# Minibinder variants against an Aliidiomarina peptidase M15B domain

The target is a peptidase M15B domain-containing protein from Aliidiomarina.

Target sequence: MPTAEINRAHLYGLNEQHLAPCSAHPQDTSEQPLYLHPDAAAAFQAMQTQAQAEGIDLRIASGFRSFARQQVIWERKYQAPTRCHMSPQERLADITQWSALPGTSRHHWGTDLDLYDHQRVARSDLVLETWEYARGGPCHALFLWLEQHAPRYGFFRPYDKDRGGVKPEPWHWSFAPVATDYLQQFDVDQLKRVLQQNPLPGLAPTADYFDAYIEAYVRQFVYQIAAPQG

Starting binder: QYSRAATRGALASILRIIQRPQAAGHGDSDLRDLLRRMANVDDATDAFADIAEELLEAVLANPGITMDDAMRRLRRRIREVDNQ

Structure prediction before any mutation:
Amino acid sequence: MPTAEINRAHLYGLNEQHLAPCSAHPQDTSEQPLYLHPDAAAAFQAMQTQAQAEGIDLRIASGFRSFARQQVIWERKYQAPTRCHMSPQERLADITQWSALPGTSRHHWGTDLDLYDHQRVARSDLVLETWEYARGGPCHALFLWLEQHAPRYGFFRPYDKDRGGVKPEPWHWSFAPVATDYLQQFDVDQLKRVLQQNPLPGLAPTADYFDAYIEAYVRQFVYQIAAPQG
Amino acid sequence: QYSRAATRGALASILRIIQRPQAAGHGDSDLRDLLRRMANVDDATDAFADIAEELLEAVLANPGITMDDAMRRLRRRIREVDNQ
């Protein structure tokens, strides 16, 4: 029997049919297609054109990420040698400081972008740290520009300050008109089915903490975000 | 298993990243914390992540390793790749 279908699979990174390919940037995307929700792509392109007119080479470091890709990232981190002596729960706690639990990333929606200034730093040298966007960092001018201008293009920062969830991410901008609707549709019971059908190391469906961990993770990291501005 | 070009690229990138906070006025950044970030970048190449993890392991095993020690190690490895 085939596995049960997941309702609104695109919310969990299992379906990208609602997304459109975008032009690859010459240095950043020659090996990987860039996919975005069409409305987010149009808004980003308008914003990028204006930033370029003001001398800022605004580029996307990360856009859409599939569940399968996030799962590969998770598995790599779970097996990292520096974690080899940790218990499963210790590894879960440590990895989630750096990566979203697969199925929960806003990058699954194609509405959320990690942005950087390509004139000031090569994509290969970007590590997505707050100092890169702070005073003295290569993306500080971009960050100030985005704070001033991105809202009129429909973008907001879901991780604007420490709200007890994902720590502040000055690079991460989200297209509110679509992302707000997708968050309203997000369903923890569907996420549990996704993770039952696609088990992660450290979070086996048979583990006694499976349900409670996922419920707590979703409360803490999916919903503790900034409200978008209108 | 990575090509020599991928290995050299990763070594060069890590070296530039280690140096950049100091050039930008963030010279008190902890080498361990920077290596943890590099080892955990979601979209890094396999070569980049593995080399960062190796350096992190070394620093965790020997806290006396300095930023200059790490840079010397990286430069030596780049020379070794270039001489193959």

All structures and shifts in binding described here are computational predictions that no experiment has checked.

## 1. N40F + D43Y

In binder helix 2, Asn40 touches target Lys77 and Trp98 and hydrogen-bonds to Arg83. Asp43, in the binder's following loop, bonds to target Ser62 and Arg65. The variant is a poorer predicted binder, so the start remains the working design. Phe40 lies against target Ile95 and Trp98, and Tyr43 reaches Leu126 and Leu128. Binder Asp42 loses its bonds to target Lys77 and Ser99, suggesting that the rings disturb a polar network.

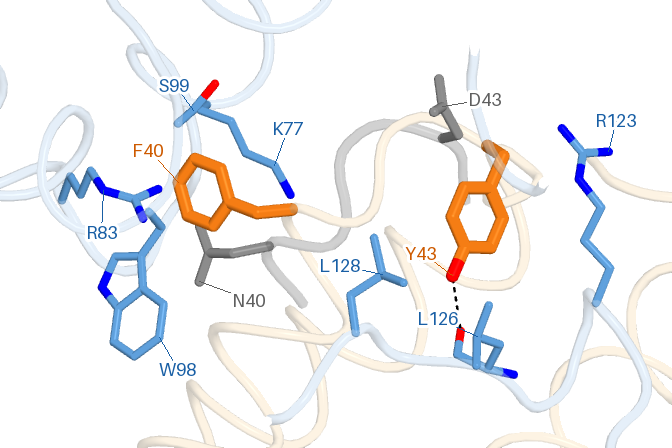
D43Y + N40F near target Lys77, Trp98 and Leu126, with old side chains gray, new ones orange and target residues blue. The close-ups each come from a single predicted structure, whose polar contacts are dashed; only those that persist from model to model count as bonds in the text.

## 2. P21V + D42E

Binder Pro21, in helix 1, has no stable contact, while loop residue Asp42 forms salt bridges with target Arg65 and Lys77. Together the changes give a poorer predicted binder. Val21 reaches target Trp131. Glu42 keeps the Arg65 bridge and adds a bond to target Gln70 but loses Lys77, perhaps because the longer side chain fits less well between the two positive charges.

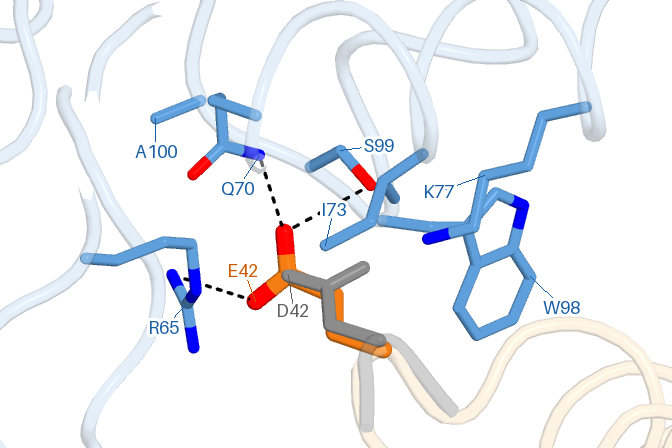
D42E among target Arg65, Gln70, Lys77 and Ser99.

## 3. R36Q + F48L

Arg36 of binder helix 2 rests on target Trp98, and Phe48 of helix 3 grazes target Ser124. This is a poorer predicted binder than the working design. Gln36 still meets Trp98, Leu48 has no lasting contact, and binder Ser13 loses its hydrogen bond to target Asp125. That loss or the missing charge may matter, but the contacts give no clear explanation.

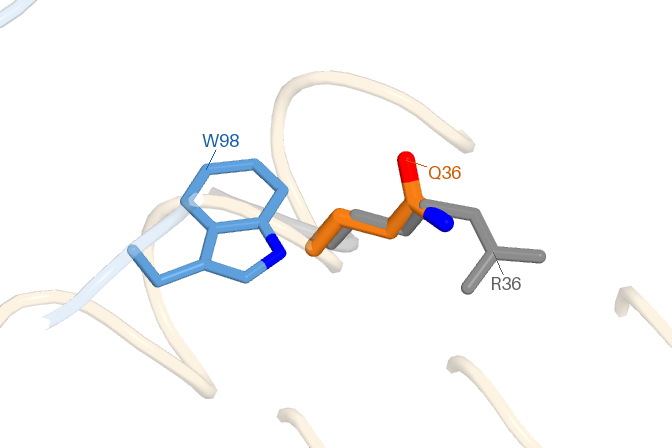
R36Q beside target Trp98.

## 4. L34S + E57D

Binder Leu34, in helix 2, makes no regular target contact, and Glu57, in helix 3, only brushes target Pro81 and Thr82. The result is a comparable predicted binder, and neither change is kept. Ser34 and Asp57 are just as peripheral, which probably explains the tolerance.

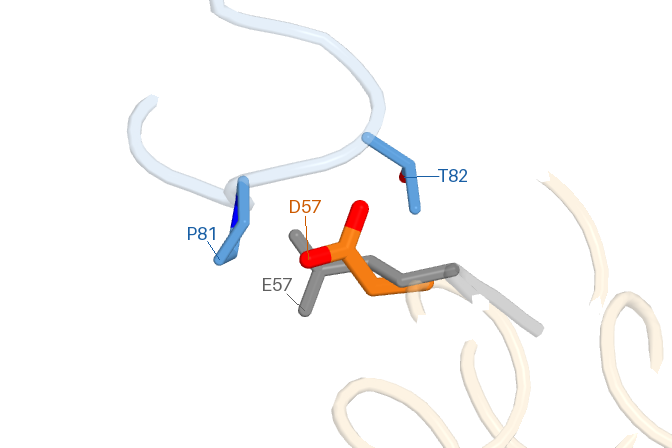
E57D near target Pro81 and Thr82.

## 5. L56V + L60M

Both leucines sit on binder helix 3, against target Thr82. The variant is neither a better nor a poorer predicted binder, and the working design stands. Val56 and Met60 keep the contact, so this edge of the interface seems to accept hydrophobic side chains of different shapes.

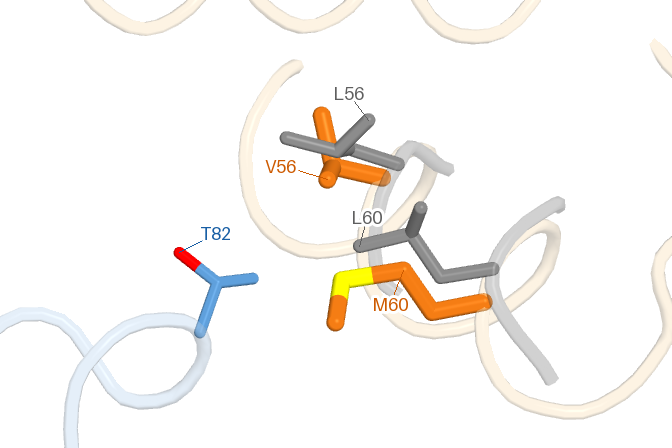
L56V + L60M around target Thr82.

## 6. A49S + E53K

On binder helix 3, Ala49 lightly touches target Arg76. Binder Glu53 lies against target Pro81 and hydrogen-bonds to both the backbone and side chain of Thr82. A poorer predicted binder results. Ser49 has no stable partner, and Lys53 only skims target Ala80. Lysine cannot accept hydrogen bonds as a carboxylate does, making the lost Thr82 bonds the likely cause.

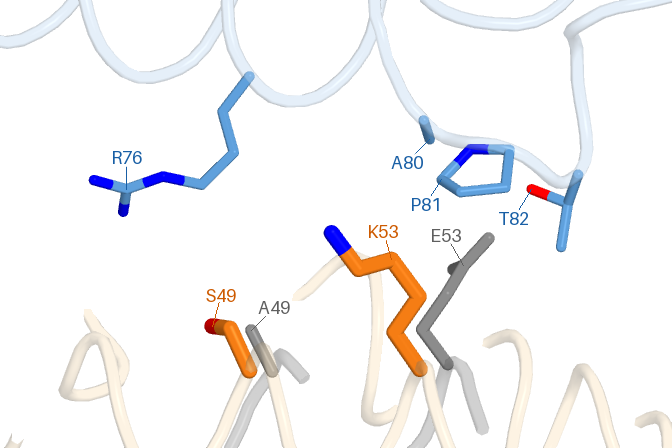
E53K + A49S with target Arg76, Ala80, Pro81 and Thr82.

## 7. R37Y + D42N

Arg37, in binder helix 2, lies across target Trp98 and Val127, bonds to the Leu128 backbone and pairs with Glu129. Binder Asp42 bridges target Arg65 and Lys77. The variant is a far poorer predicted binder. Tyr37 keeps similar packing and Asn42 still hydrogen-bonds to target Lys77 and Ser99, but the salt bridges at both positions vanish. Lost charge pairing is the probable cost, though the share of each change is unknown.

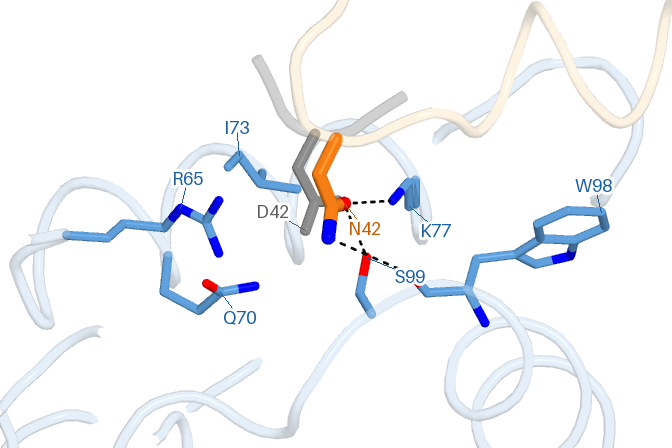
D42N with target Arg65, Lys77, Trp98 and Ser99.

## 8. S13P + V41I

Ser13 of binder helix 1 hydrogen-bonds to target Asp125, and Val41 of the binder loop touches target Val127. The pair yields a similar predicted binder and is not carried forward. Pro13 trades the hydrogen bond for contact with target Ser124, while Ile41 stays on Val127. The serine's bond appears dispensable here.

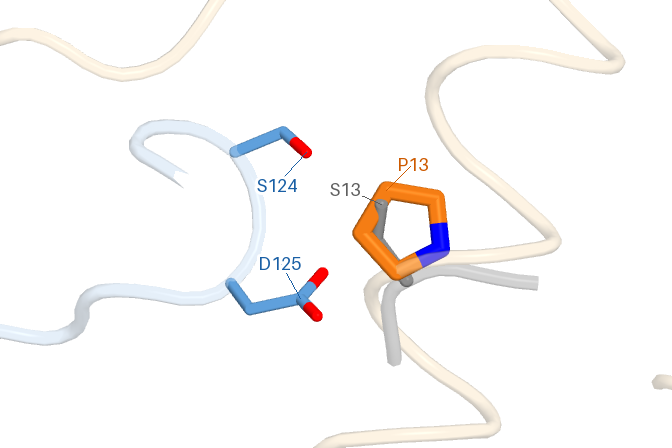
S13P beside target Ser124 and Asp125.

## 9. P21A + D43I

Binder Pro21 lacks a regular partner, while Asp43 hydrogen-bonds to target Ser62 and pairs with Arg65. This variant is a better predicted binder and becomes the working design. Ala21 meets target Trp131, and Ile43 gives up the polar bonds to lie against target Leu126 and Leu128. Binder Met38 and Val41 also gain contacts with target Val127 and Leu128, respectively. Broader hydrophobic packing plausibly helps, but neither change can be credited alone.

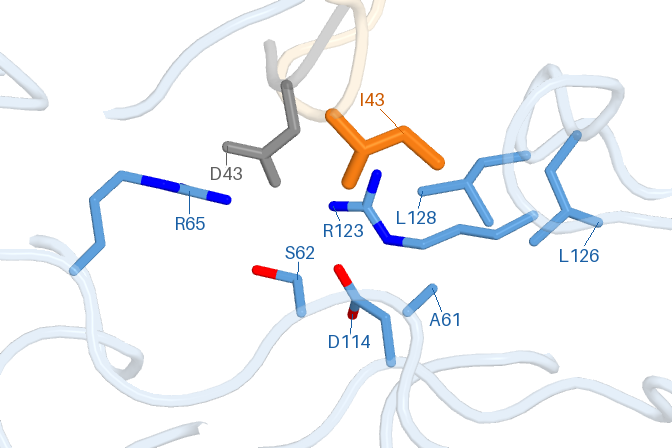
D43I among target Ser62, Arg65, Leu126 and Leu128.

## 10. R36L + R37Y

In the working design both arginines lean on target Trp98, with Arg36 paired to target Asp94 and Arg37 to Glu129. Replacing them makes a poorer predicted binder. Leu36 and Tyr37 still cover Trp98, but the salt bridges go, as do the bonds to the target backbone at Val127 and Leu128. Packing alone seems not to replace these polar links.

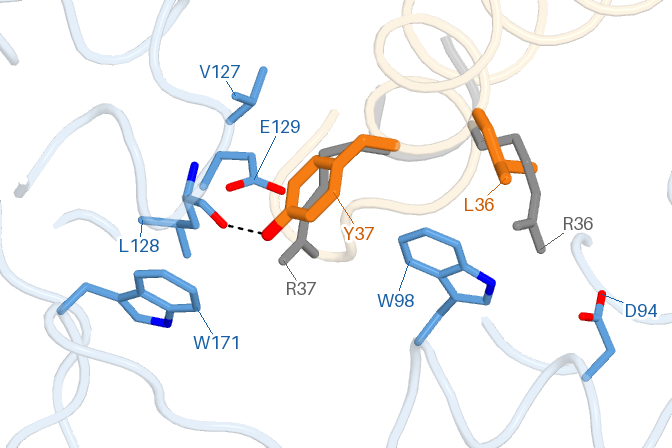
R37Y + R36L with target Asp94, Trp98, Val127 and Glu129.

## 11. E53Q + E57D

Binder Glu53 and Glu57 both now rest on target Pro81 and Thr82, with Glu53 supplying the hydrogen bonds. The outcome is a poorer predicted binder. Gln53 and Asp57 hardly reach Thr82. Since E57D is tolerated in variant 4, albeit in an earlier background, position 53 is the likelier cause, and it may need the charge as well as the shape of glutamate.

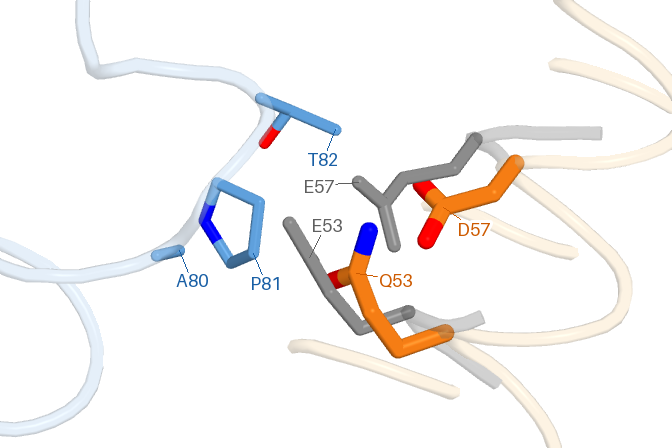
E53Q + E57D near target Ala80, Pro81 and Thr82.

## 12. R16V + L60I

Arg16 of binder helix 1 forms a salt bridge with target Asp125, and binder Leu60 touches target Thr82. Against the working design, this is a poorer predicted binder. Val16 and Ile60 keep the same neighbors, but valine cannot pair with the aspartate. The missing bridge probably matters more than the conservative change at position 60.

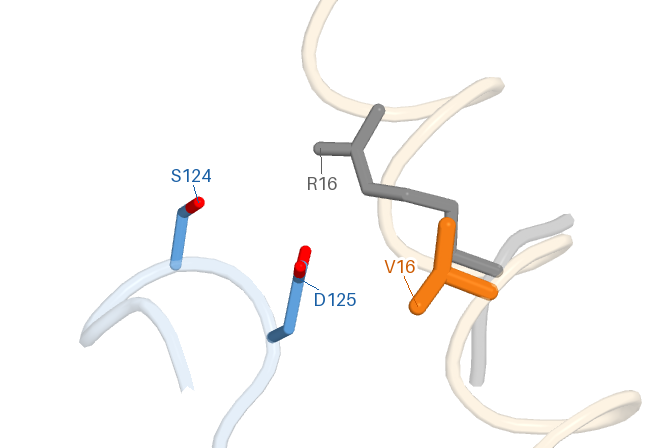
R16V beside target Ser124 and Asp125.

## 13. A24V + F48R

Ala24, in binder helix 1, has no lasting contact, and binder Phe48 only grazes target Ser124. The changes produce a better predicted binder, and both join the working design. Val24 lies against target Trp131, while Arg48 hydrogen-bonds to the target backbone at Ser124 and Leu126. Added cover for the tryptophan and a long hydrogen-bond donor facing backbone carbonyls could each contribute.

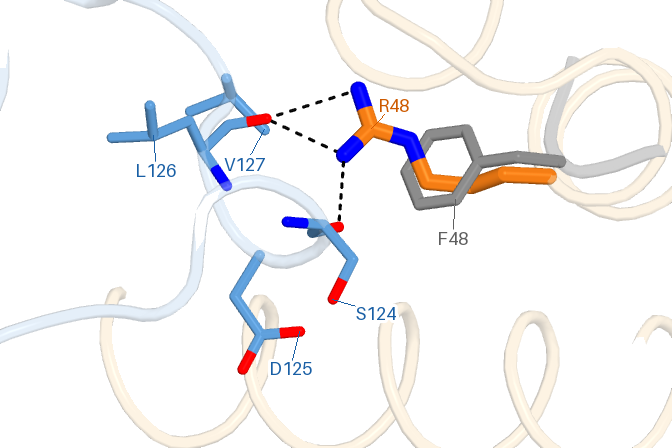
F48R along target Ser124, Asp125, Leu126 and Val127.

## 14. V41N + E57M

Binder Val41 sits against target Val127 and Leu128, and binder Glu57 touches target Pro81. The variant comes out as a poorer predicted binder. Met57 contacts both Pro81 and Thr82, but Asn41 makes only glancing contacts, and binder Arg37 loses its bond to the Val127 backbone. A polar amide probably suits this hydrophobic spot less well than valine or isoleucine.

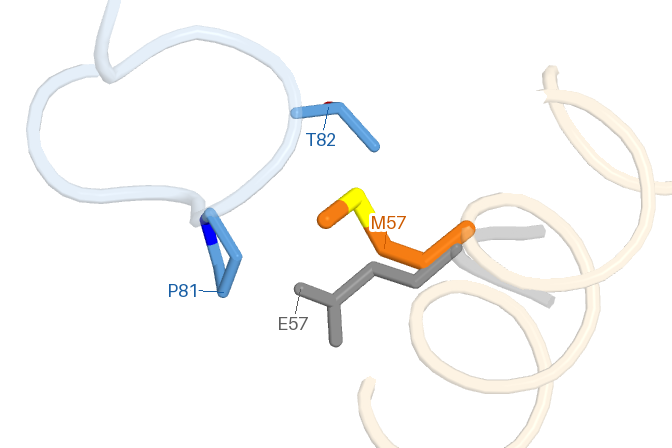
E57M beside target Pro81 and Thr82.

## 15. I17L + E53A

Ile17 of binder helix 1 touches target Asp125 and Val127, while binder Glu53 hydrogen-bonds to target Thr82. This combination is a far poorer predicted binder. Leu17 keeps the same partners, but Ala53 cannot make the Thr82 bonds, a likely cost as in variants 6 and 11. Helix 1 may share the blame, since binder Ser13 loses its bond to Asp125 and Arg20 leaves target Val121 and Pro138.

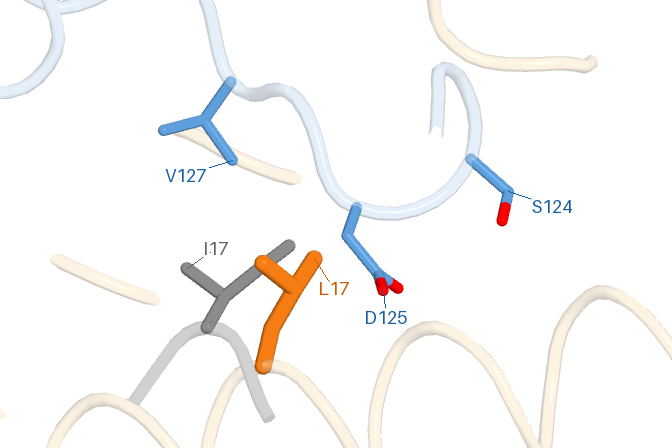
I17L near target Ser124, Asp125 and Val127.

## 16. H26L + I43D

His26, in the binder loop after helix 1, touches target Trp131, and binder Ile43 lies on target Leu126 and Leu128. The variant is a roughly equal predicted binder and is not adopted. Leu26 stays on Trp131. Asp43 regains its bonds to target Ser62 and Arg65, though close to the like charge of target Asp114. Position 43 may have two workable arrangements, or Leu26 may offset a loss.

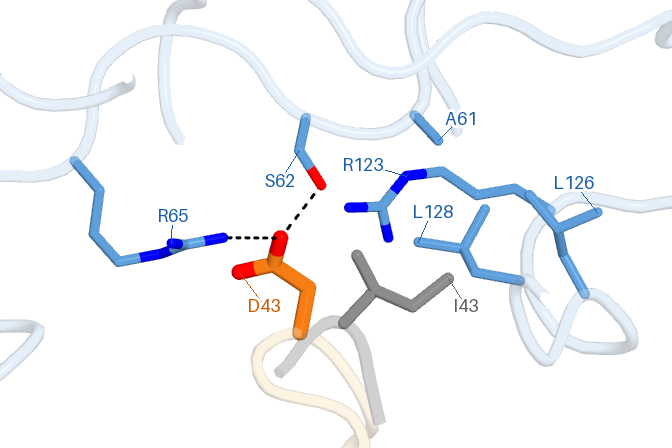
I43D among target Ser62, Arg65, Leu126 and Leu128.

## 17. R20F + R37N

Arg20 of binder helix 1 contacts target Val121, Trp131 and Pro138, while binder Arg37 engages target Trp98 and Val127 through Glu129. As a predicted binder the variant is about level, leaving the working design unchanged. Phe20 keeps only Trp131, and Asn37 hydrogen-bonds to Trp98 and Glu129. The salt bridge at position 37 thus looks replaceable by a small polar side chain's bonds, unless Phe20 is compensating.

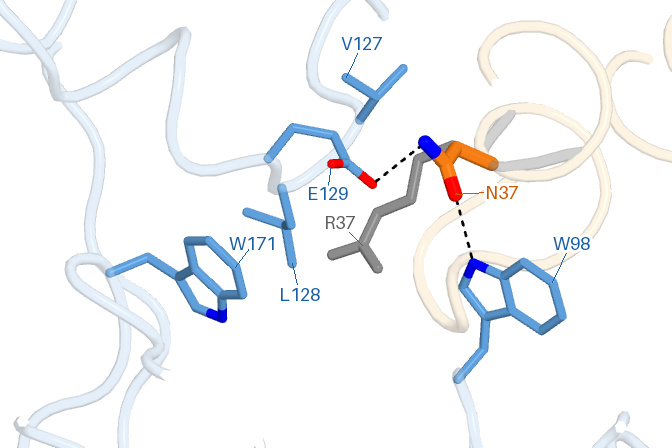
R37N with target Trp98, Val127, Leu128 and Glu129.

## Final design

The best design is variant 13, which carries P21A + A24V + D43I + F48R and is a far better predicted binder than the start, with a confidently modelled interface.

Final sequence: QYSRAATRGALASILRIIQRAQAVGHGDSDLRDLLRRMANVDIATDARADIAEELLEAVLANPGITMDDAMRRLRRRIREVDNQ

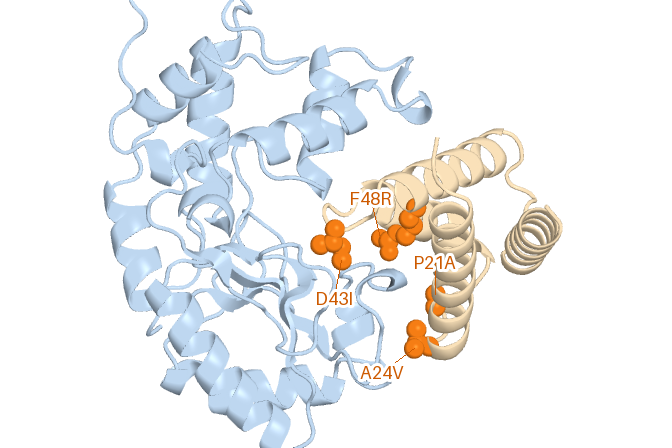
The final complex, with the target pale blue, the binder pale orange and side chains that differ from the start as orange spheres.

## What this target wants

The predictions favor two acidic anchors on the binder: Asp42 between target Arg65 and Lys77, and Glu53 at target Thr82. Every variant that replaces either is a poorer predicted binder, even with a close relative, although each also carries a second change.

They also favor hydrophobic binder residues at positions 21 and 24 against target Trp131, and at 41 and 43 against target Leu126 through Leu128, with aspartate a possible alternative at 43. Around these, binder Arg16, Arg36 and Arg37 pair with target Asp125, Asp94 and Glu129, respectively, and Arg48 donates hydrogen bonds to the target backbone. Asparagine may also serve at 37, and binder positions 13, 34, 56 and 60 appear more permissive.

Judging from paired changes, the predictions argue against aromatic rings at binder positions 40 and 43 together, tyrosine at 37, a polar residue at 41, and removing the charge at 16 or 36.